# Design review: a nanobody against NifZ

## The starting design

The starting design is a nanobody (VHH) modelled against the nitrogen fixation protein NifZ from Reinekea. Every structure and binding effect described here is a computational prediction, with no experimental measurement behind it.

Target sequence: MNTVANQVPKFAYGDEVRVVKNIRNDGTYQSNIKGRLLARRGRTGFIRHAGYYQQDQIVYQVHFLDTNEIIGCREVELISAKEHWVNNDFEYGDKAVLTVALNLEGQRIASKNDTVTVLAVDRENDEICYRIQIGEHDIDVPARALTLPADETAGLG

Starting nanobody: QVQLVESGGGLVQAGGSLRLSCAASGFTGSVWRMEWYRQAPGKEREGVASISLSGHGTRYADSVKGRFTISRDNAKNTVYLQMNSLKPEDTAVYYCNVQDISPDGTLTNYWGQGTQVTVSA

Folding the sequences together gives this model.
């Protein structure tokens, strides 16, 4: 039981990487309140070290130059900064509000302004799209079908 | 009023090729995604390939990568699935799926009736 010892880190010292989900303090970062945002998705930083956590997880020390902070990030939380990136408003677990009604196979399954949960984000299409959960259905929608909850409005055009 | 018509299915020997078509008509809104799904007897429906409106965003199931190619012809409002090097496990009913956001603000999924593809050993 040690296949973790054979994993090769995807990133090396000096590689520039991008964070693809918000990184929050889980209680191990001493100078911050638990749950505090340590790194916002979309930010880039440089790999300074790669190590292992609990024998099977590669964890990187990522240096964010603008704040001069080093934040621990798991491999699944990072992509190369050279990869295509379109900023997304939502990530796994976020609540979002529908801007459209949803009909599935002739049945109304959700209404405009209903709250949904985001299950995944897909950046490989021309437009960001999200997988969302509605009752027992998982459905993909374009980014324009979702908006922030009412008290989190941004300056939208 | 919205119609999706699949064609091009049939019986073919392993190693052969088929080209599926899905002609779409009657949409009044913004079609943002066109996809092919398949369902074999006794199995769940699975995604096979998708294509964005621009044609740049293509995606394939791992089981068909390198063998299947999705494309579209905007002048005919038609999506195609070129299936090469067919295997018996590709036997299924193939469905076209289109998502449209109508001007009144409703996102609707539309499914075609399906076309049978049978690959003999």
């Amino acid at each position: 039981m040690n296949t973790v010892a054979n994993q090769v880190p995807k990133f090396a010292y000096g590689d520039e990487v991008r964070v693809v989900k918000n990184i929050r303090n889980d209680g191990t970062y001493q100078s911050n309140i638990k749950g505090r945002l340590l790194a916002r998705r979309g930010r880039t930083g440089f790999i300074r070290h790669a190590g292992y956590y609990q024998q099977d997880q590669i964890v990187y020390q990522v240096h964010f130059l603008d704040t001069n902070e080093i934040i621990g990030c798991r491999e699944v939380e990072l992509i190369s900064a050279k990869e295509h990136w379109v900023n997304n408003d939502f990530e796994y677990g976020d609540k979002a509000v529908l801007t459209v009604a949803l009909n599935l196979e002739g049945q109304r399954i959700a209404s405009k302004n209903d709250t949904v949960t985001v299950l995944a984000v897909d950046r490989e299409n021309d437009e960001i799209c999200y997988r969302i959960q509605i009752g027992e259905h998982d459905i993909d929608v374009p980014a324009r079908a979702l908006t922030l909850p009412a008290d989190e409005t941004a300056g939208l055009g | 009023q919205v119609q999706l018509v699949e064609s091009g299915g049939g019986l073919v020997q392993a190693g052969g090729s088929l080209r599926l078509s899905c002609a779409a008509s009657g949409f009044t809104g913004s079609v943002w995604r066109m996809e092919w799904y398949r369902q074999a007897p006794g199995k769940e429906r699975e995604g096979v390939a998708s294509i964005s409106l621009s044609g740049h965003g293509t995606r394939y199931a791992d089981s068909v990568k390198g063998r299947f190619t999705i494309s579209r012809d905007n002048a005919k409002n038609t999506v195609y699935l070129q299936m090469n090097s067919l295997k018996p496990e590709d036997t299924a009913v193939y469905y076209c799926n289109v998502q449209d956001i109508s001007p009144d603000g409703t996102l609707t999924n539309y499914w075609g009736q399906g076309t049978q593809v049978t690959v003999s050993a």

Numbering runs sequentially along each chain, without an antibody scheme. Residues belong to the binder unless marked as the target's.

CDR3 lies alongside a target strand, with backbone hydrogen bonds from G105, L107 and N109 to target A101 and N103. Nearby, I101 rests on target P142, and W32 of CDR1 covers target C129, D140, V141 and P142. R33 forms a salt bridge with target D140, which also has the like-charged binder E35 close by. R59 pairs with target D122, and S30 hydrogen-bonds to target R144.

Each design is compared with the working design, the best one up to that point.

## CDR3 against the target's proline and strand

I101→L is predicted to be strongly deleterious. Isoleucine sits against target P142, whereas the leucine variant cannot be placed reliably on the target. The two side chains are equal in size and similarly hydrophobic, which suggests that shape matters here.

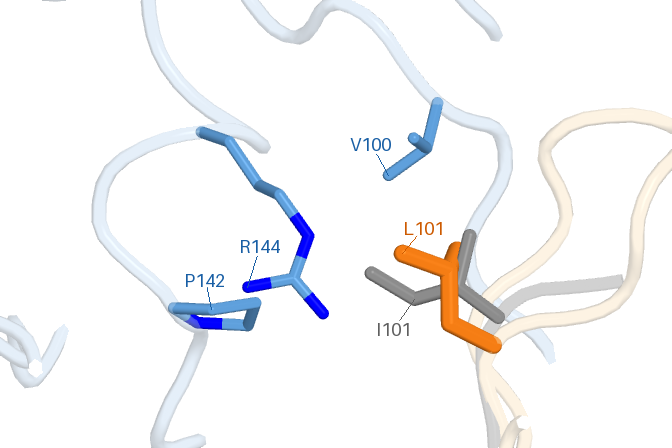
I101→L near target V100, P142 and R144, with the old side chain gray, the new one orange and target residues blue. Here and below, any dashes link polar atoms that lie close in one sampled model; the discussion ignores those that don't recur across predictions.

With Q99→P, L107→D and T108→I together, predicted binding is much weaker. Originally Q99 grazes target D140, L107 lies against target L102 and V141, and T108 meets target N103. The variant has no dependable binding mode. A carboxylate in leucine's hydrophobic site is a plausible cause, though the three changes cannot be separated.

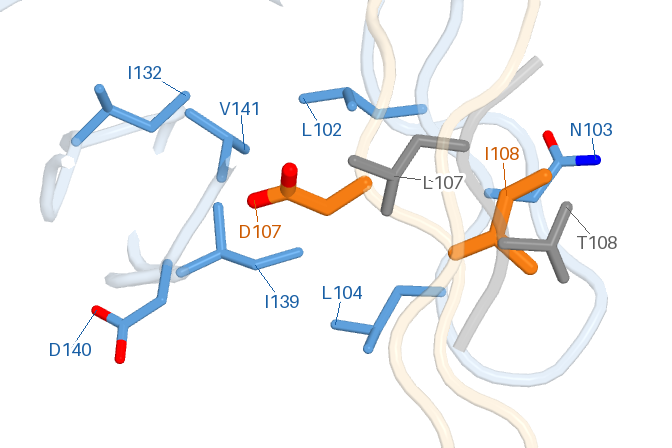
L107→D and T108→I, overlaid on the earlier pose, near target L102, N103, L104 and V141.

Combining S52→E, I101→F and G105→T is computed to be highly unfavorable. S52 has no stable contact to lose, but I101 touches target P142 and G105 bonds to the backbone of target A101. The new complex is too uncertain to interpret, although the leucine result casts suspicion on position 101.

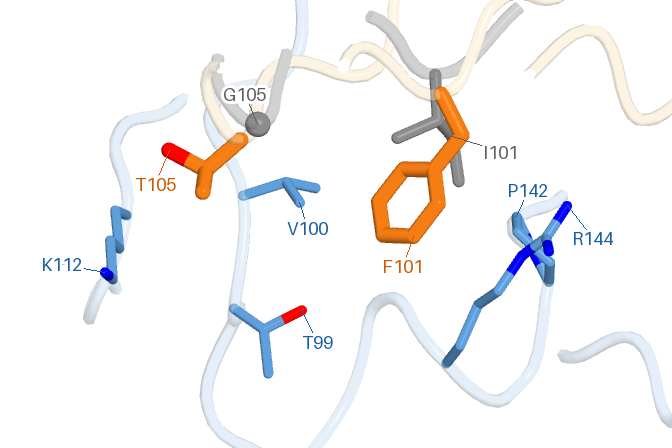
I101→F and G105→T near target T99, V100, K112, P142 and R144.

I101→V makes predicted binding much weaker, and no convincing pose remains. Valine keeps isoleucine's branch at the beta carbon but is one carbon shorter. Branching alone therefore seems insufficient, and the full reach toward target P142 may be needed.

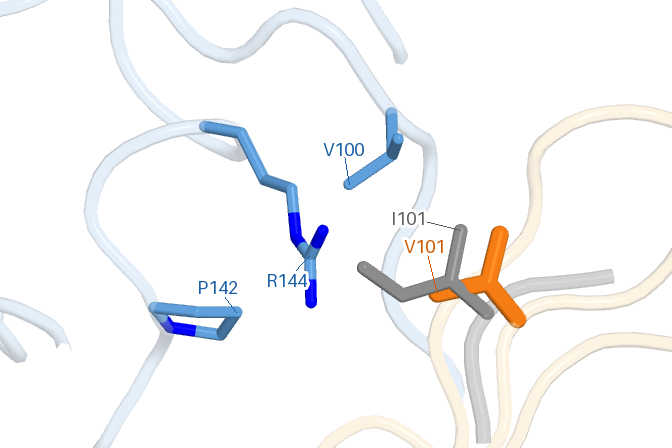
I101→V beside target V100, P142 and R144.

I101→W is predicted to be severely deleterious. The compact contact with target P142 gives way to an unsettled placement of the whole binder. With smaller, equal-sized and larger hydrophobic residues all faring poorly, the likeliest reading is a close fit to isoleucine itself.

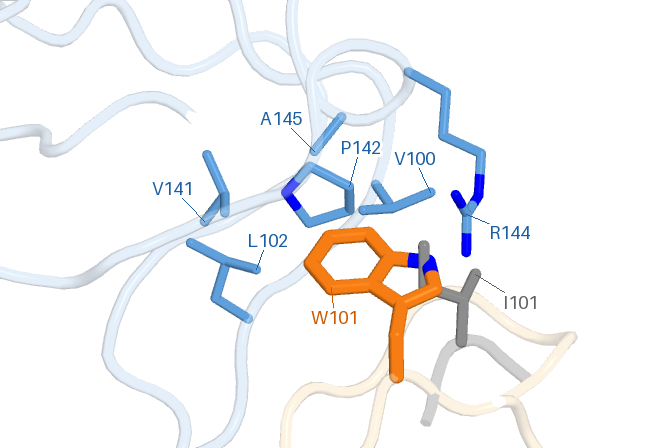
I101→W among target V100, L102, V141, P142, R144 and A145.

The set G105→T, T106→I and L107→P is computed to be very unfavorable. The original segment pairs with the backbone of target A101 and N103, while T106 leans on both. The variant finds no reliable position. Proline lacks the amide hydrogen used in strand pairing, which could explain the result, but its effect is not isolated.

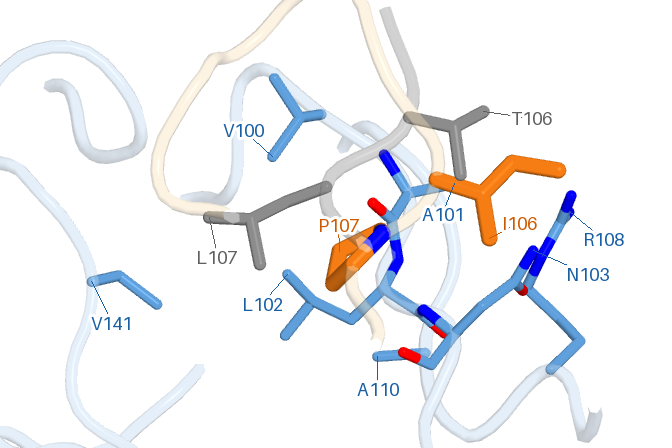
L107→P and T106→I, overlaid on the earlier pose, near target A101, L102, N103 and V141.

## The edge of CDR2

G55→D is predicted to be neutral. Neither residue holds a lasting contact with the target, so the added charge probably faces solvent. The hydrogen bond from S30 to target R144 disappears without evident cost. The starting sequence remains the working design.

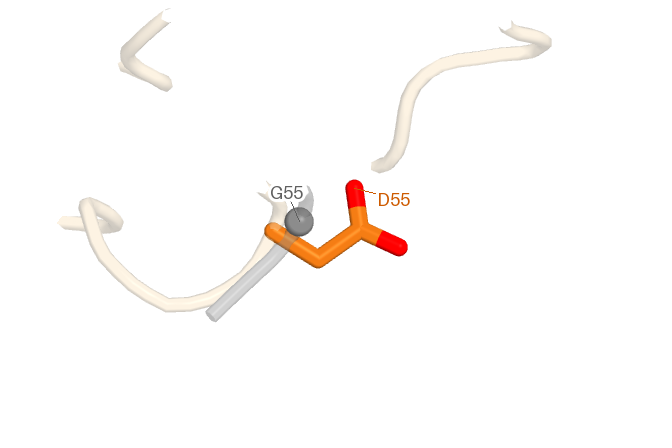
G55→D, with no target residue close enough to be drawn.

## CDR3 along target V100 to E105

N109→D is predicted to be beneficial. Aspartate keeps asparagine's backbone bond to target N103 and its packing on target L104, and adds a hydrogen bond to the backbone of target E105. Carboxylates are good acceptors for backbone amides, and this gain apparently outweighs the nearby negative charge of that glutamate. D109 enters the working design.

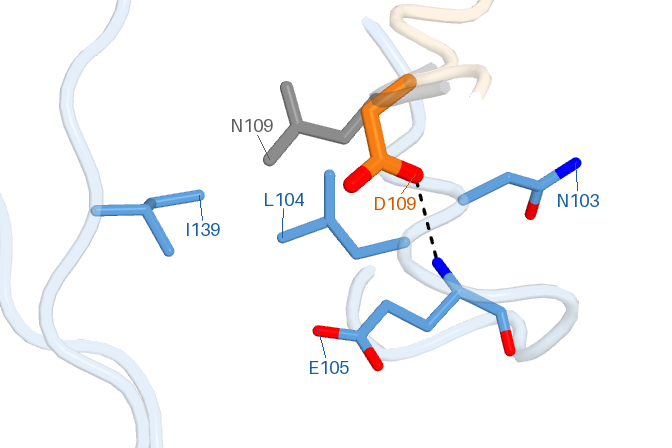
N109→D near target N103, L104, E105 and I139.

Predicted binding is weaker with D109→P. The hydrogen bonds to target N103 and E105 are gone, and proline only brushes target N103 and L104. R33 also stops packing against target D140. Proline's constrained ring and missing amide hydrogen probably suit this paired stretch poorly.

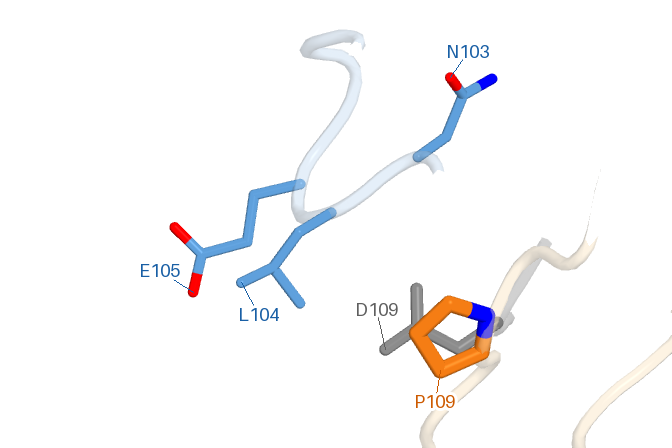
D109→P beside target N103, L104 and E105.

T106→R is computed to be strongly unfavorable. Threonine nestles against target A101 and N103, while the arginine variant yields no trustworthy complex. A long, charged side chain may fit badly here, perhaps because target R108 is nearby, but no modelled contact confirms this.

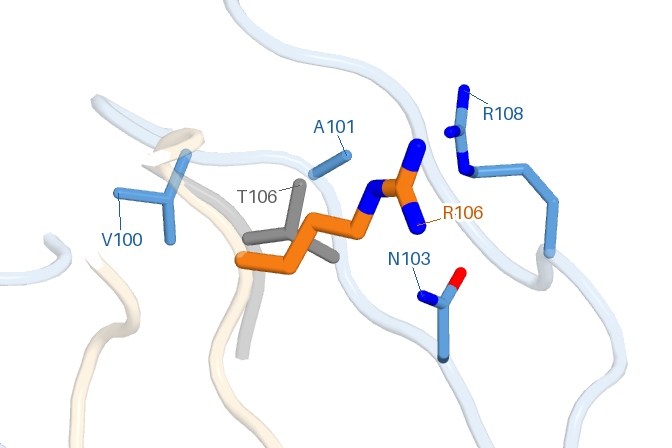
T106→R near target V100, A101, N103 and R108.

Together, L53→N, G105→V and L107→V give far weaker predicted binding. L53 has no consistent partner, whereas the other two positions pair with the target strand, and the variant's placement is uncertain. Valine at 107 may fall short of target L102 and V141, or a beta branch at 105 may strain the loop.

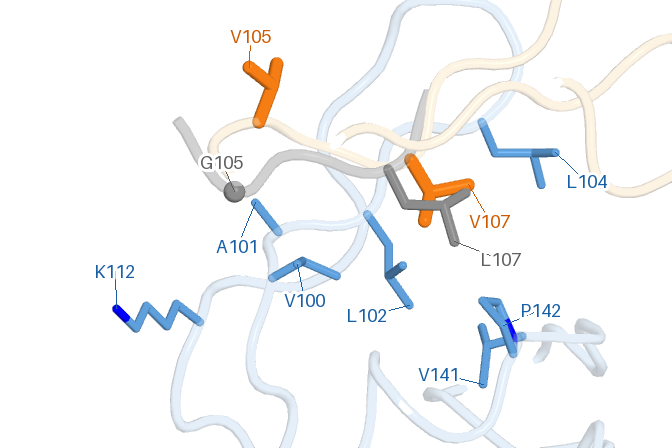
L107→V and G105→V near target V100, A101, L102, K112 and V141.

## CDR2 by the acidic loop

S54→Q leaves predicted binding about the same. Serine skims target D126, and glutamine skims both target D126 and E127. Such glancing polar contacts probably offer little over contact with water. The change is not kept.

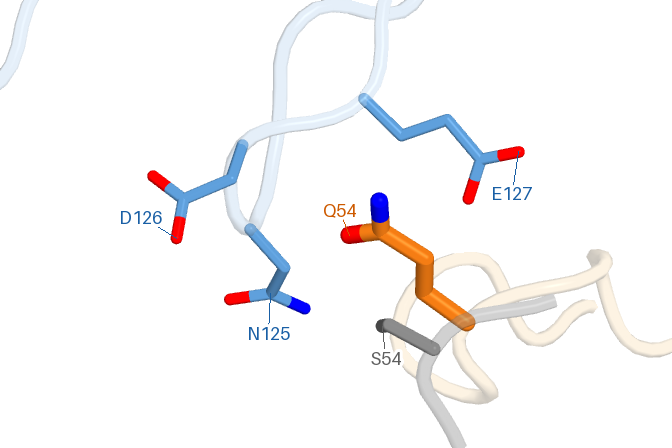
S54→Q beside target N125, D126 and E127.

## Side chains on the CDR3 strand

The combination G105→K, T106→I and T108→S is computed to be favorable. K105 retains the backbone bond to target A101 and adds packing against target V100 and K112, presumably through its long aliphatic stem. I106 covers target A101 and N103 as threonine does, while S108 has less contact with target N103.

Elsewhere, W111 settles against target E105, and D109 is no longer close to that residue's charge. No single change can take the credit, and all three join D109 in the working design.

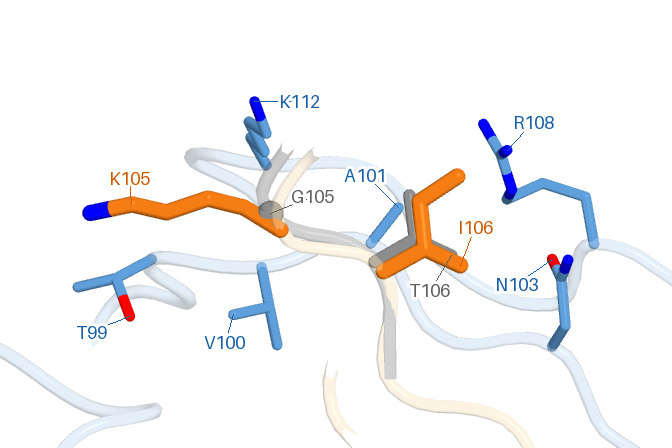
G105→K and T106→I near target V100, A101, N103 and K112.

D109→Y is predicted to be deleterious. Tyrosine keeps the contacts with target N103 and L104, pairs backbone to backbone with target E105, reaches target I139 and bonds to the backbone of target D140. S52 gains a hydrogen bond to target D126, while R33 loses its packing on target D140. These contacts do not readily explain the decline, and they show that a busier interface need not be a better one.

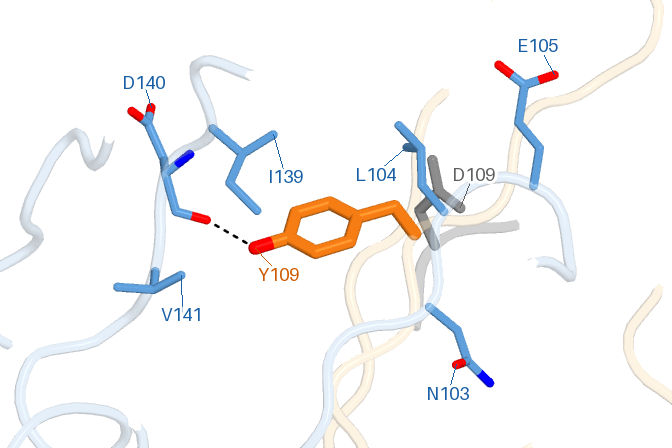
D109→Y among target N103, L104, E105, I139 and D140.

With L107→W, predicted binding is stronger. Tryptophan preserves the backbone bonds to target A101 and N103 and the packing on target L102 and V141, then extends over target N103, L104 and I139. Its broad ring seems to cover this largely hydrophobic patch more fully than leucine. D109 now packs against target E105, bringing their charges close again. W107 is carried forward.

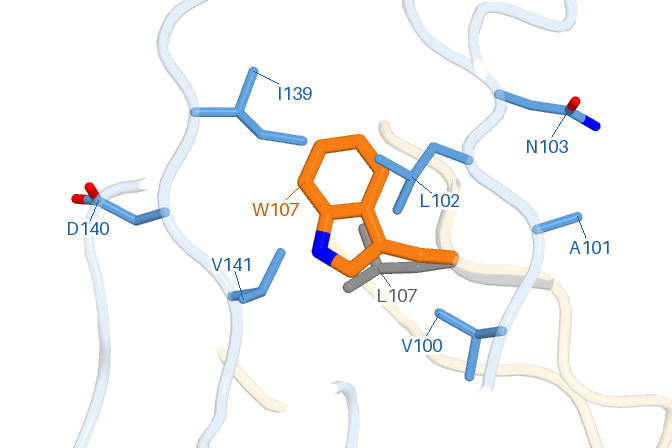
L107→W near target A101, L102, N103, I139 and V141.

## CDR2 facing target D122

S52→Y is computed to be neutral. Where serine has no steady partner, tyrosine hydrogen-bonds to target D122 and lies against target N125 and C129. W107 also gains a bond to the backbone of target D140. The cost of stripping water from polar groups may offset these gains, and the working design keeps S52.

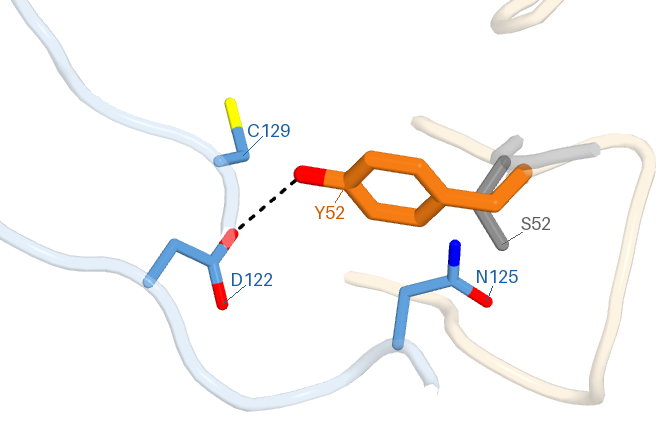
S52→Y beside target D122, N125 and C129.

## CDR1 and the base of CDR3

S30→V, S108→G and D109→K together are predicted to be strongly deleterious. V30 cannot make serine's hydrogen bond to target R144, G108 stays marginal at target N103, and K109 loses aspartate's hold on target L104 and E105.

The wider interface shifts too. I101 moves from target P142 to target V100, R59 loses its salt bridge to target D122, and R33 no longer packs on target D140. A new salt bridge from D100 to target R144 apparently fails to compensate. Which change drives the shift is unresolved, and none is kept.

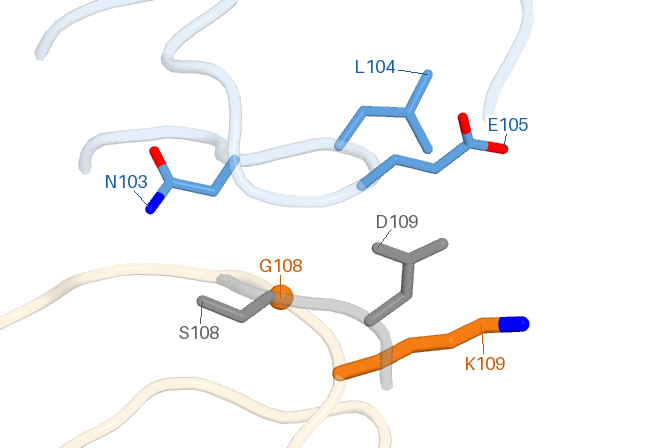
D109→K and S108→G near target N103, L104 and E105.

## The whole interface

The best design overall carries G105→K, T106→I, L107→W, T108→S and N109→D. Its predicted binding is much stronger than that of the starting design, and its interface is modelled with confidence.

Final nanobody: QVQLVESGGGLVQAGGSLRLSCAASGFTGSVWRMEWYRQAPGKEREGVASISLSGHGTRYADSVKGRFTISRDNAKNTVYLQMNSLKPEDTAVYYCNVQDISPDKIWSDYWGQGTQVTVSA

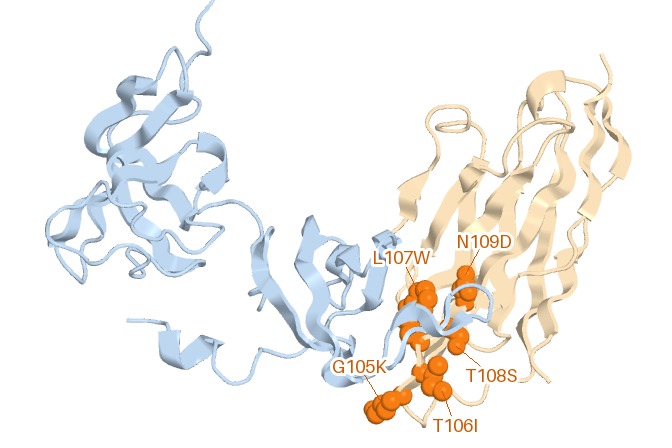
The final complex, with the target pale blue, the binder pale orange and side chains that differ from the start as orange spheres.

The predictions favor a CDR3 that pairs with the backbone of target A101 and N103 and lays a broad hydrophobic side chain, W107, over target L102, L104, I139 and V141. At 101 they favor isoleucine against target P142 over leucine, valine or tryptophan. At 109 they prefer aspartate, a small acceptor for the backbone of target E105, to asparagine, proline or tyrosine. K105, I106 and S108 are supported only as a group.

W32 and the salt bridges from R33 and R59 to target D140 and D122 persist in the final model, although no design tests them directly. The single CDR2 changes at 52, 54 and 55 make little difference.

The predictions argue against proline in the paired strand and arginine at 106. With less certainty, because these appear only in combinations, they also disfavor beta-branched residues at 105, small or acidic residues at 107, and lysine at 109.